User: The target is a nuclear transport factor 2 family protein from Streptomyces.

Target sequence: MHTSPDESTREEVVSAYRAQLRAMTDGDTDALDALLDDGFTLTHITGYEQPKAEWLSQMRAGRFVYHGVAEKTVTVDVEGDTAHLVGRIVTDATVYGTHADWRLQLALTYTREGDTWTAVRSVATTW

Starting binder: EITIKLTKKEIKDLAKKGVKSENNVSVKKYEDAYILVYDDPDSDNKFVFVFDFDKKKYYAGFASSGGKASVTYDKKKDIVTIKIKR

This is the structural model for those sequences.
């Protein structure tokens, strides 16, 4: 037995997180839309809660371009149908024409419906 | 802690002139938004703030290393206040 039920559940949440990161670097807003709840918000380090539709629209417009994402750490805490994931990344990104390596800590909340984990909220801080 | 206060008029003027404010903020216009870039003179940190005054929206700062930032907008006075903590 290589995977306990709890370990398997954590792996499902991490898989959803990594799919989000891949979709970001691919610029695949349709994939992101499917991975994110309709009410999803991205809270920037300034405290601004950006709605999903706005974030995806700005990615389509080339205002947020993710050239690469390096995962540094990830931790997951699962409690029933809710999971809390904290990931530290360095993203090589251009944000409204400003290119840099951005060190972001993402605190994500996931909810489970059936067999699917969907991100409800991401709160970004620095690390 | 660094506190930067800019009026809407100052933000538009900085974008037109293409110069930095006294607080090391450069501004450029990107489509319907104003992009404020603060390069921290004491570190490699860079903060980017995006303001769309017509839609009464503002968002999103990034740092390339450690630090925290907050932004508020006083609609009555048309003042953007940016606070940066190292």
């Amino acid at each position: 037995m290589h995977t306990s039920p709890d370990e398997s559940t954590r792996e499902e949440v991490v898989s959803a997180y990594r799919a989000q990161l891949r979709a970001m670097t691919d610029g695949d807003t349709d994939a992101l839309d499917a991975l994110l709840d309709d009410g999803f918000t991205l809270t920037h380090i300034t405290g601004y809660e950006q709605p999903k539709a706005e974030w995806l629209s700005q990615m389509r417009a080339g205002r947020f371009v993710y050239h690469g994402v390096a995962e540094k750490t990830v931790t997951v805490d699962v409690e029933g149908d809710t999971a809390h994931l904290v990931g530290r990344i360095v993203t090589d990104a251009t944000v409204y024409g400003t290119h840099a390596d951005w060190r972001l800590q993402l605190a994500l909340t996931y909810t489970r419906e059936g067999d699917t984990w969907t991100a409800v909220r991401s709160v970004a801080t620095t690390w | 802690e660094i506190t930067i206060k800019l009026t809407k008029k100052e933000i538009k003027d900085l974008a037109k002139k293409g110069v930095k404010s006294e607080n090391n903020v450069s501004v450029k216009k990107y489509e319907d938004a104003y992009i404020l870039v603060y390069d921290d003179p004491d570190s490699d940190n860079k903060f980017v703030f995006v303001f769309d005054f017509d839609k009464k929206k503002y968002y999103a700062g990034f740092a390339s290393s450690g630090g925290k930032a907050s932004v508020t907008y006083d609609k009555k006075k048309d003042i953007v206040t940016i606070k940066i903590k190292r």

Reply: Every structure and binding outcome here is computed, not measured.

User: Does glutamate in place of Phe49 make this a better binder in the predictions?

Reply: No, a worse one. Phe49, on the binder's fourth strand, rests against target Thr46, and with glutamate the binder has no reliable placement. Replacing a hydrophobic ring with a charge probably spoils that packing. The starting design remains the reference for the next step.

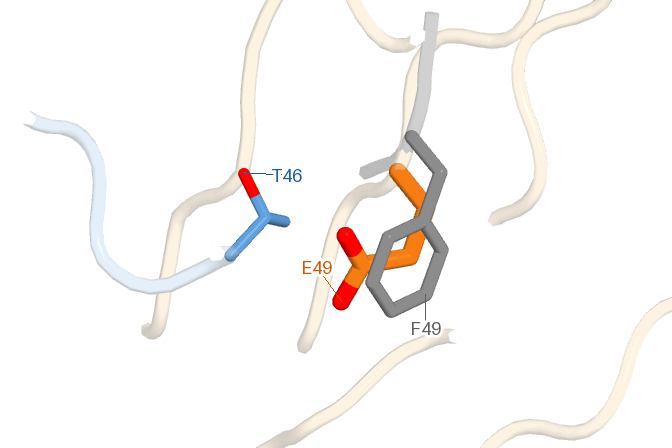
Glutamate (orange, new) in place of Phe49 (gray, old), with target Thr46 in blue. Only one of the repeated predictions is pictured each time, with dashes for its possible hydrogen bonds; a bond that most other predictions lack is treated as absent in the text.

User: Does phenylalanine in place of Ile35 damage the modelled interface?

Reply: Yes, predicted binding suffers badly. Ile35, on the third strand, meets target Tyr96. The mutant yields no trustworthy complex, so it is only an inference that the ring is too bulky.

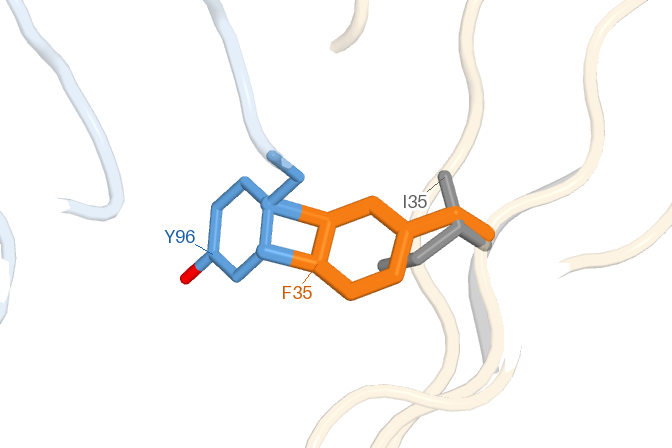
Phenylalanine in place of Ile35, with target Tyr96.

User: Is glutamine in place of Glu31 neutral for predicted binding?

Reply: Yes, neutral, so the reference stays. This loop residue trades a salt bridge with target Arg63 for a hydrogen bond, while binder Lys57 gains contact with target Tyr48. The negative charge seems dispensable.

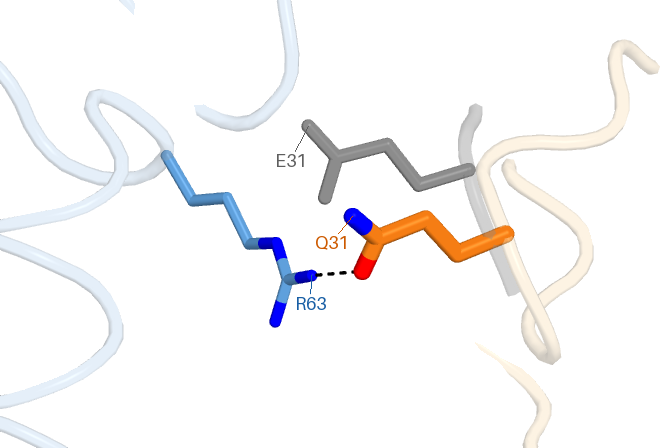
Glutamine in place of Glu31, with target Arg63.

User: Does predicted binding get worse or better with phenylalanine in place of Tyr59?

Reply: Most likely neither, and tyrosine stays. On the fifth strand, it lies against target Tyr48 and Gln58 and hydrogen-bonds to the latter. Lacking the hydroxyl, phenylalanine meets target His44, Phe64 and Tyr96 instead. Other contacts shift too, and the gains and losses may cancel.

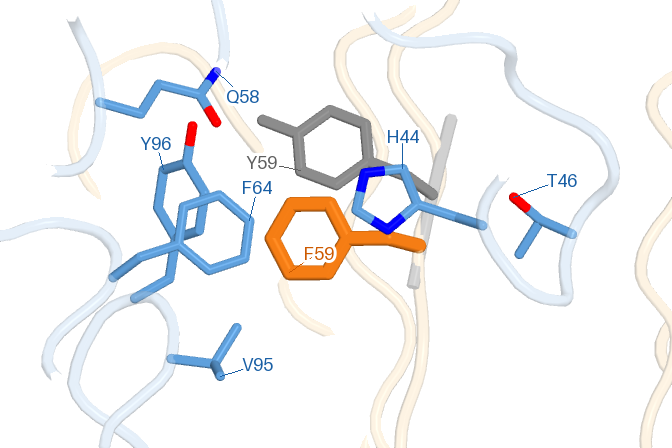
Phenylalanine in place of Tyr59, the old binder overlaid on the new pose, with target His44, Gln58, Phe64 and Tyr96.

User: Does leucine in place of Val48 improve predicted binding?

Reply: Yes, it does, and this becomes the reference. Valine, on the fourth strand, touches target Thr98 and Trp102. Leucine keeps both and also reaches target Val95, so its extra length probably fills this largely hydrophobic patch better.

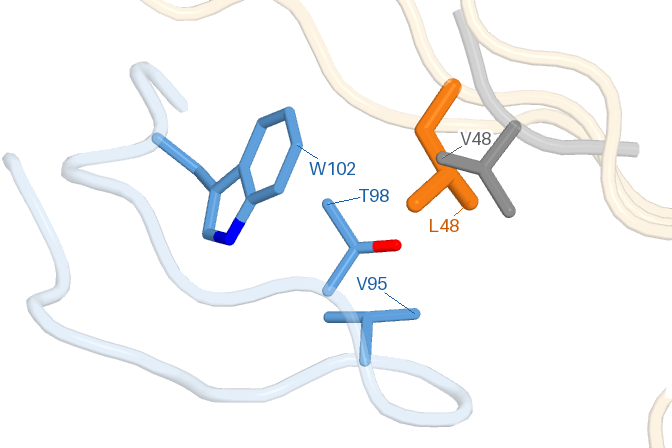
Leucine in place of Val48, with target Val95, Thr98 and Trp102.

User: Would methionine in place of Val50 harm the interface?

Reply: Yes, binding is predicted to suffer greatly, so valine stays. Also on the fourth strand, it sits against target Tyr96, whereas methionine leaves the binding mode uncertain. A short, branched side chain may suit both the strand and the space better than a long, flexible one.

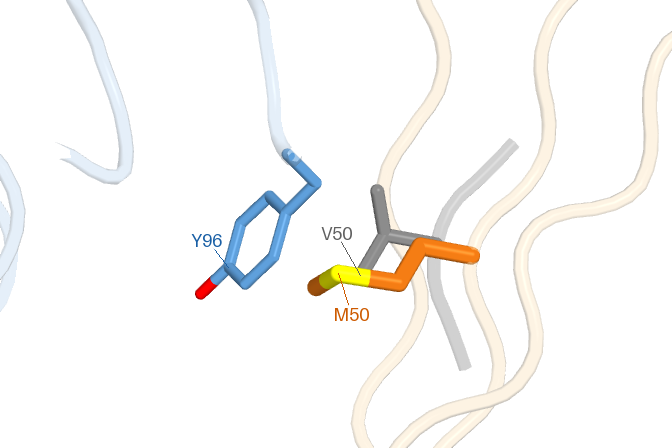
Methionine in place of Val50, with target Tyr96.

User: Is leucine in place of Tyr59 a neutral mutation?

Reply: No, it's predicted to be beneficial, and it joins Leu48 in the reference. Before this step, the tyrosine contacts target His44, Tyr48 and Gln50 and hydrogen-bonds to Glu54 and Gln58. Leucine only grazes target His44, Tyr48, Gln50 and Tyr96, but binder Lys68 and the Gly66 backbone gain hydrogen bonds to target Thr126. The smaller side chain may let the binder settle better elsewhere.

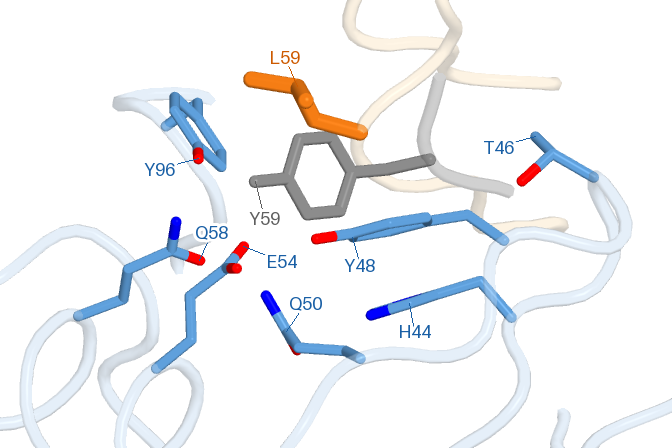
Leucine in place of Tyr59, with target His44, Tyr48, Gln50, Glu54, Gln58 and Tyr96.

User: Is binding expected to get worse or better with arginine in place of Val71?

Reply: Worse, most likely, so it is dropped. Valine, on the sixth strand, touches target Thr46. Arginine keeps that contact and hydrogen-bonds to the backbone of target Thr46 and Gly47. However, binder Tyr58 loses target Thr46 and binder Lys68 loses target Thr126, which may outweigh the new bonds.

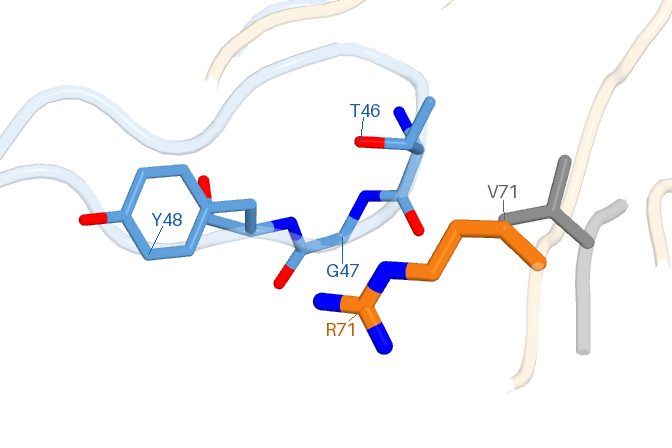
Arginine in place of Val71, with target Thr46, Gly47 and Tyr48.

User: Does tyrosine in place of Gly61 make a better binder?

Reply: No, a far worse one by prediction, so glycine stays. On the fifth strand, it just brushes target His44, Ile45 and Thr46. Tyrosine presses against target Ile45 and Thr126, while binder Phe49 loses target Thr46, and binder Gly66 and Lys68 lose their hydrogen bonds to Thr126. The ring probably wedges the surfaces apart.

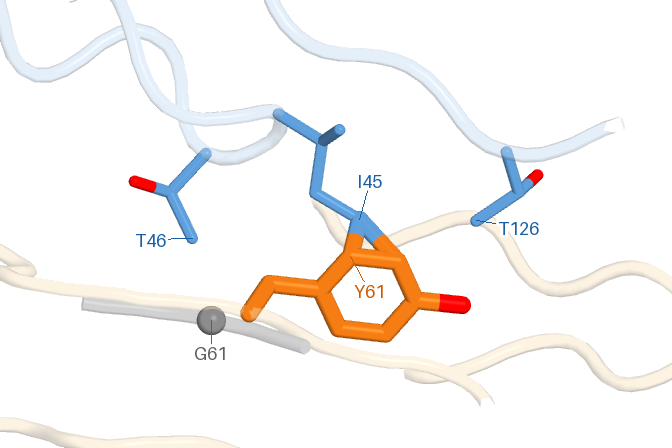
Tyrosine in place of Gly61, with target Ile45, Thr46 and Thr126.

User: Does proline in place of Tyr58 damage the interface?

Reply: No, it likely benefits predicted binding, and it enters the reference. Both residues touch target Thr46 from the fifth strand. With proline, binder Leu59 gains a backbone hydrogen bond to Thr46 and contact with target Tyr48, although binder Phe62 and Val71 lose target Leu104 and Thr46, respectively. Proline often disrupts strands, but here its rigidity may hold the neighboring backbone in a useful position.

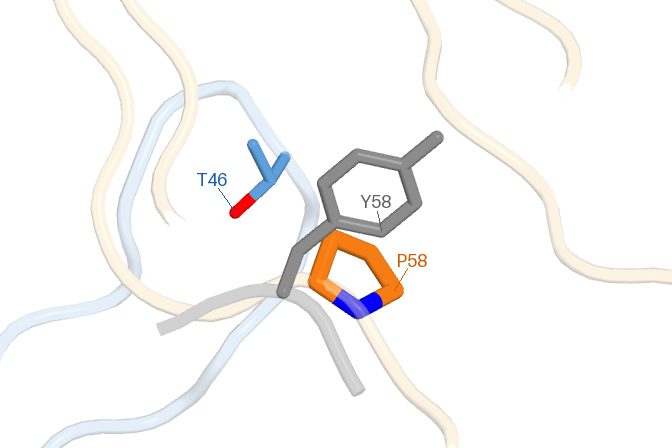
Proline in place of Tyr58, with target Thr46.

User: Is phenylalanine in place of Tyr30 neutral as far as computed binding goes?

Reply: Yes, neutral, leaving the reference unchanged. From the second strand, either ring lies against target Arg63 and Tyr96, suggesting that the hydroxyl adds little.

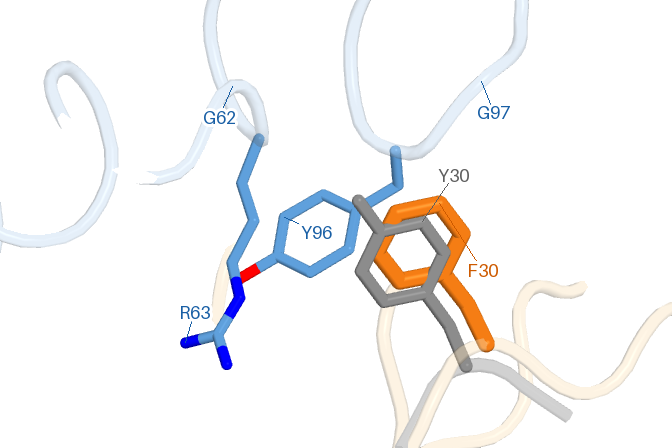
Phenylalanine in place of Tyr30, with target Arg63 and Tyr96.

User: Does modelled binding get worse or better with histidine in place of Ala60?

Reply: Worse, most likely, so alanine stays. Its methyl group, on the fifth strand, nestles against target His44 and Phe64. Histidine keeps those, adds target Tyr48 and Tyr96, and hydrogen-bonds to target Gln58. These contacts don't explain the decline, though burying a larger, polar ring may be costly.

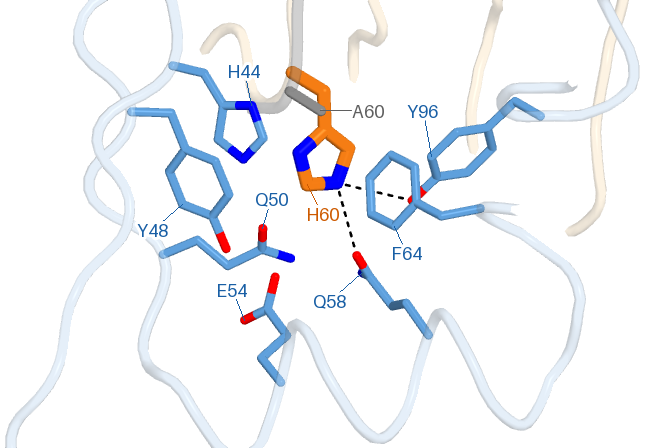
Histidine in place of Ala60, with target His44, Tyr48, Gln58, Phe64 and Tyr96.

User: Does leucine in place of Phe49 improve the binder?

Reply: No, predicted binding is worse, and phenylalanine stays. The ring rests on target Thr46, which leucine scarcely reaches, and binder Phe62 regaining target Leu104 doesn't compensate. Taken with the glutamate result, this suggests that the ring's size and shape matter, beyond being hydrophobic.

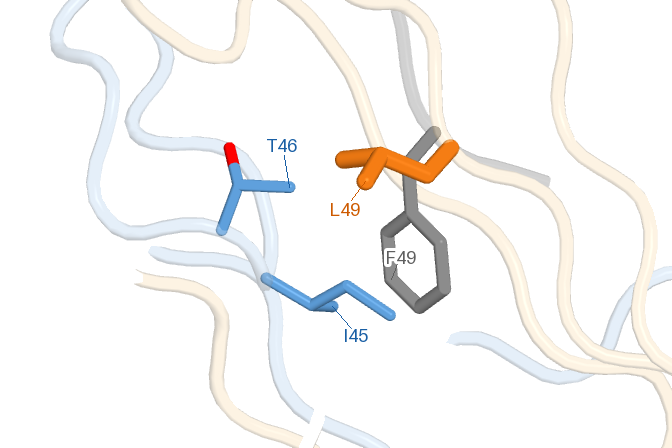
Leucine in place of Phe49, with target Ile45 and Thr46.

User: Would glutamate in place of Ala63 hurt the interface?

Reply: Yes, binding is expected to suffer, so it is not kept. Either residue pairs its fifth-strand backbone with that of target Arg103. Glutamate adds contact with target Ile45 and Thr126, but binder Gly66 loses its hydrogen bonds to target Thr126 and Trp127. The longer, charged side chain may displace that binder loop.

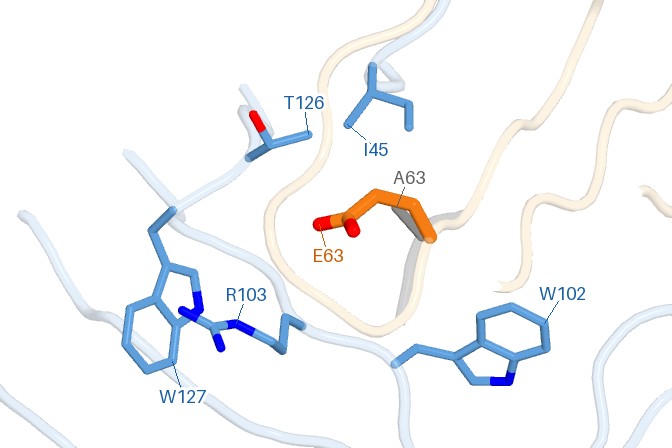
Glutamate in place of Ala63, with target Ile45, Arg103, Thr126 and Trp127.

User: Is lysine in place of Leu59 a neutral mutation?

Reply: Yes, neutral in the predictions, so leucine stays. Lysine preserves the backbone hydrogen bond to target Thr46 and the contact with Tyr48, adding a salt bridge to target Glu54. That pairing may only repay the cost of drawing the charges away from water.

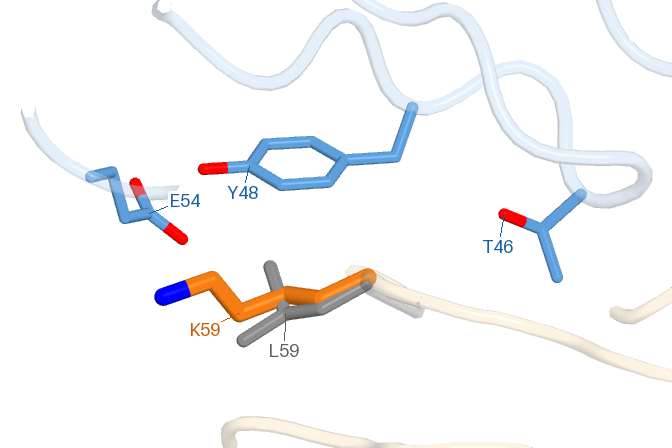
Lysine in place of Leu59, with target Thr46, Tyr48 and Glu54.

User: Is predicted binding worse or better with lysine in place of Glu31?

Reply: Most likely neither, and glutamate stays. The salt bridge gives way to a positive charge near target Arg63, and binder Gly66 loses its backbone bond to target Trp127. As with glutamine, charge seems to matter little here, perhaps because water screens it.

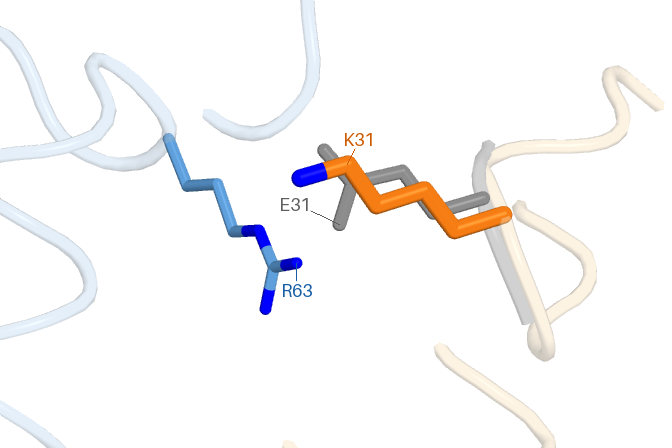
Lysine in place of Glu31, with target Arg63.

User: Does arginine in place of Lys46 make a better binder?

Reply: No, its predicted binding is no different, so lysine stays. Both lean on target Trp102 from the fourth strand, and these long, positive side chains appear interchangeable.

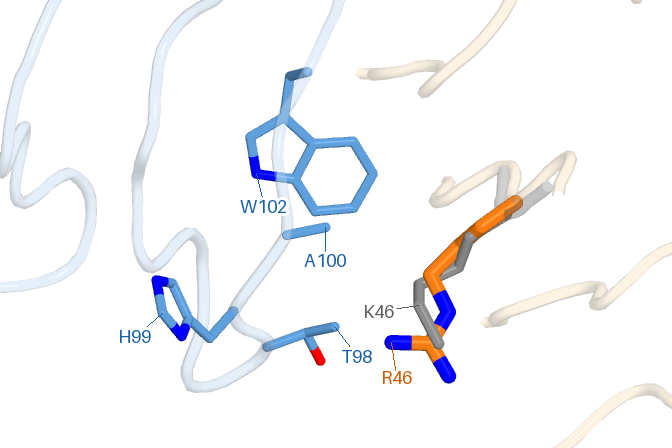
Arginine in place of Lys46, with target Trp102.

User: Which design comes out best overall?

Reply: The one carrying Leu48, Pro58 and Leu59, which has a confidently modelled interface and is predicted to bind far better than the start.

Its sequence: EITIKLTKKEIKDLAKKGVKSENNVSVKKYEDAYILVYDDPDSDNKFLFVFDFDKKKPLAGFASSGGKASVTYDKKKDIVTIKIKR

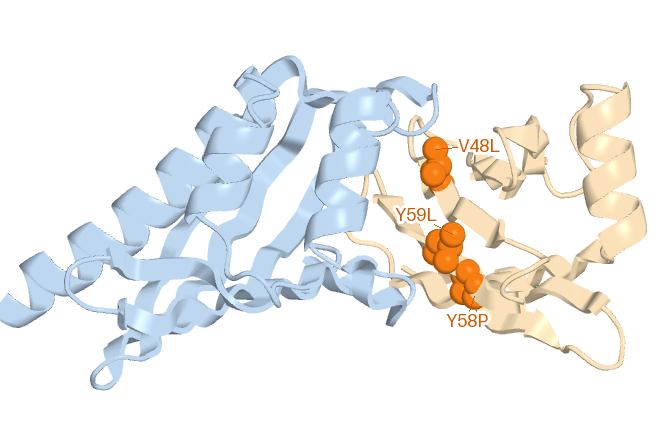
The whole final complex, with the target pale blue, the binder pale orange and the side chains that differ from the start as orange spheres.

User: What does this target want from a binder?

Reply: The predictions favor closely fitted hydrophobic side chains on the binder's strands: leucine at 48 against target Val95, Thr98 and Trp102, phenylalanine at 49 against target Thr46, and branched Ile35 and Val50 against target Tyr96.

They also favor backbone hydrogen bonds, from binder Leu59 to target Thr46, binder Ala63 to target Arg103, and the binder's Gly66–Gly67 loop to target Thr126 and Trp127. Along that stretch of the binder, they prefer proline at 58, leucine or lysine over an aromatic ring at 59, and small residues at 60, 61 and 63.

The binder has more freedom elsewhere, accepting tyrosine or phenylalanine at 30, either charge or none at 31, and lysine or arginine at 46. The predictions argue most strongly against phenylalanine at 35, methionine at 50 and tyrosine at 61. They also disfavor glutamate or leucine at 49, as well as histidine at 60, glutamate at 63 and arginine at 71, even though those three larger side chains add contacts of their own.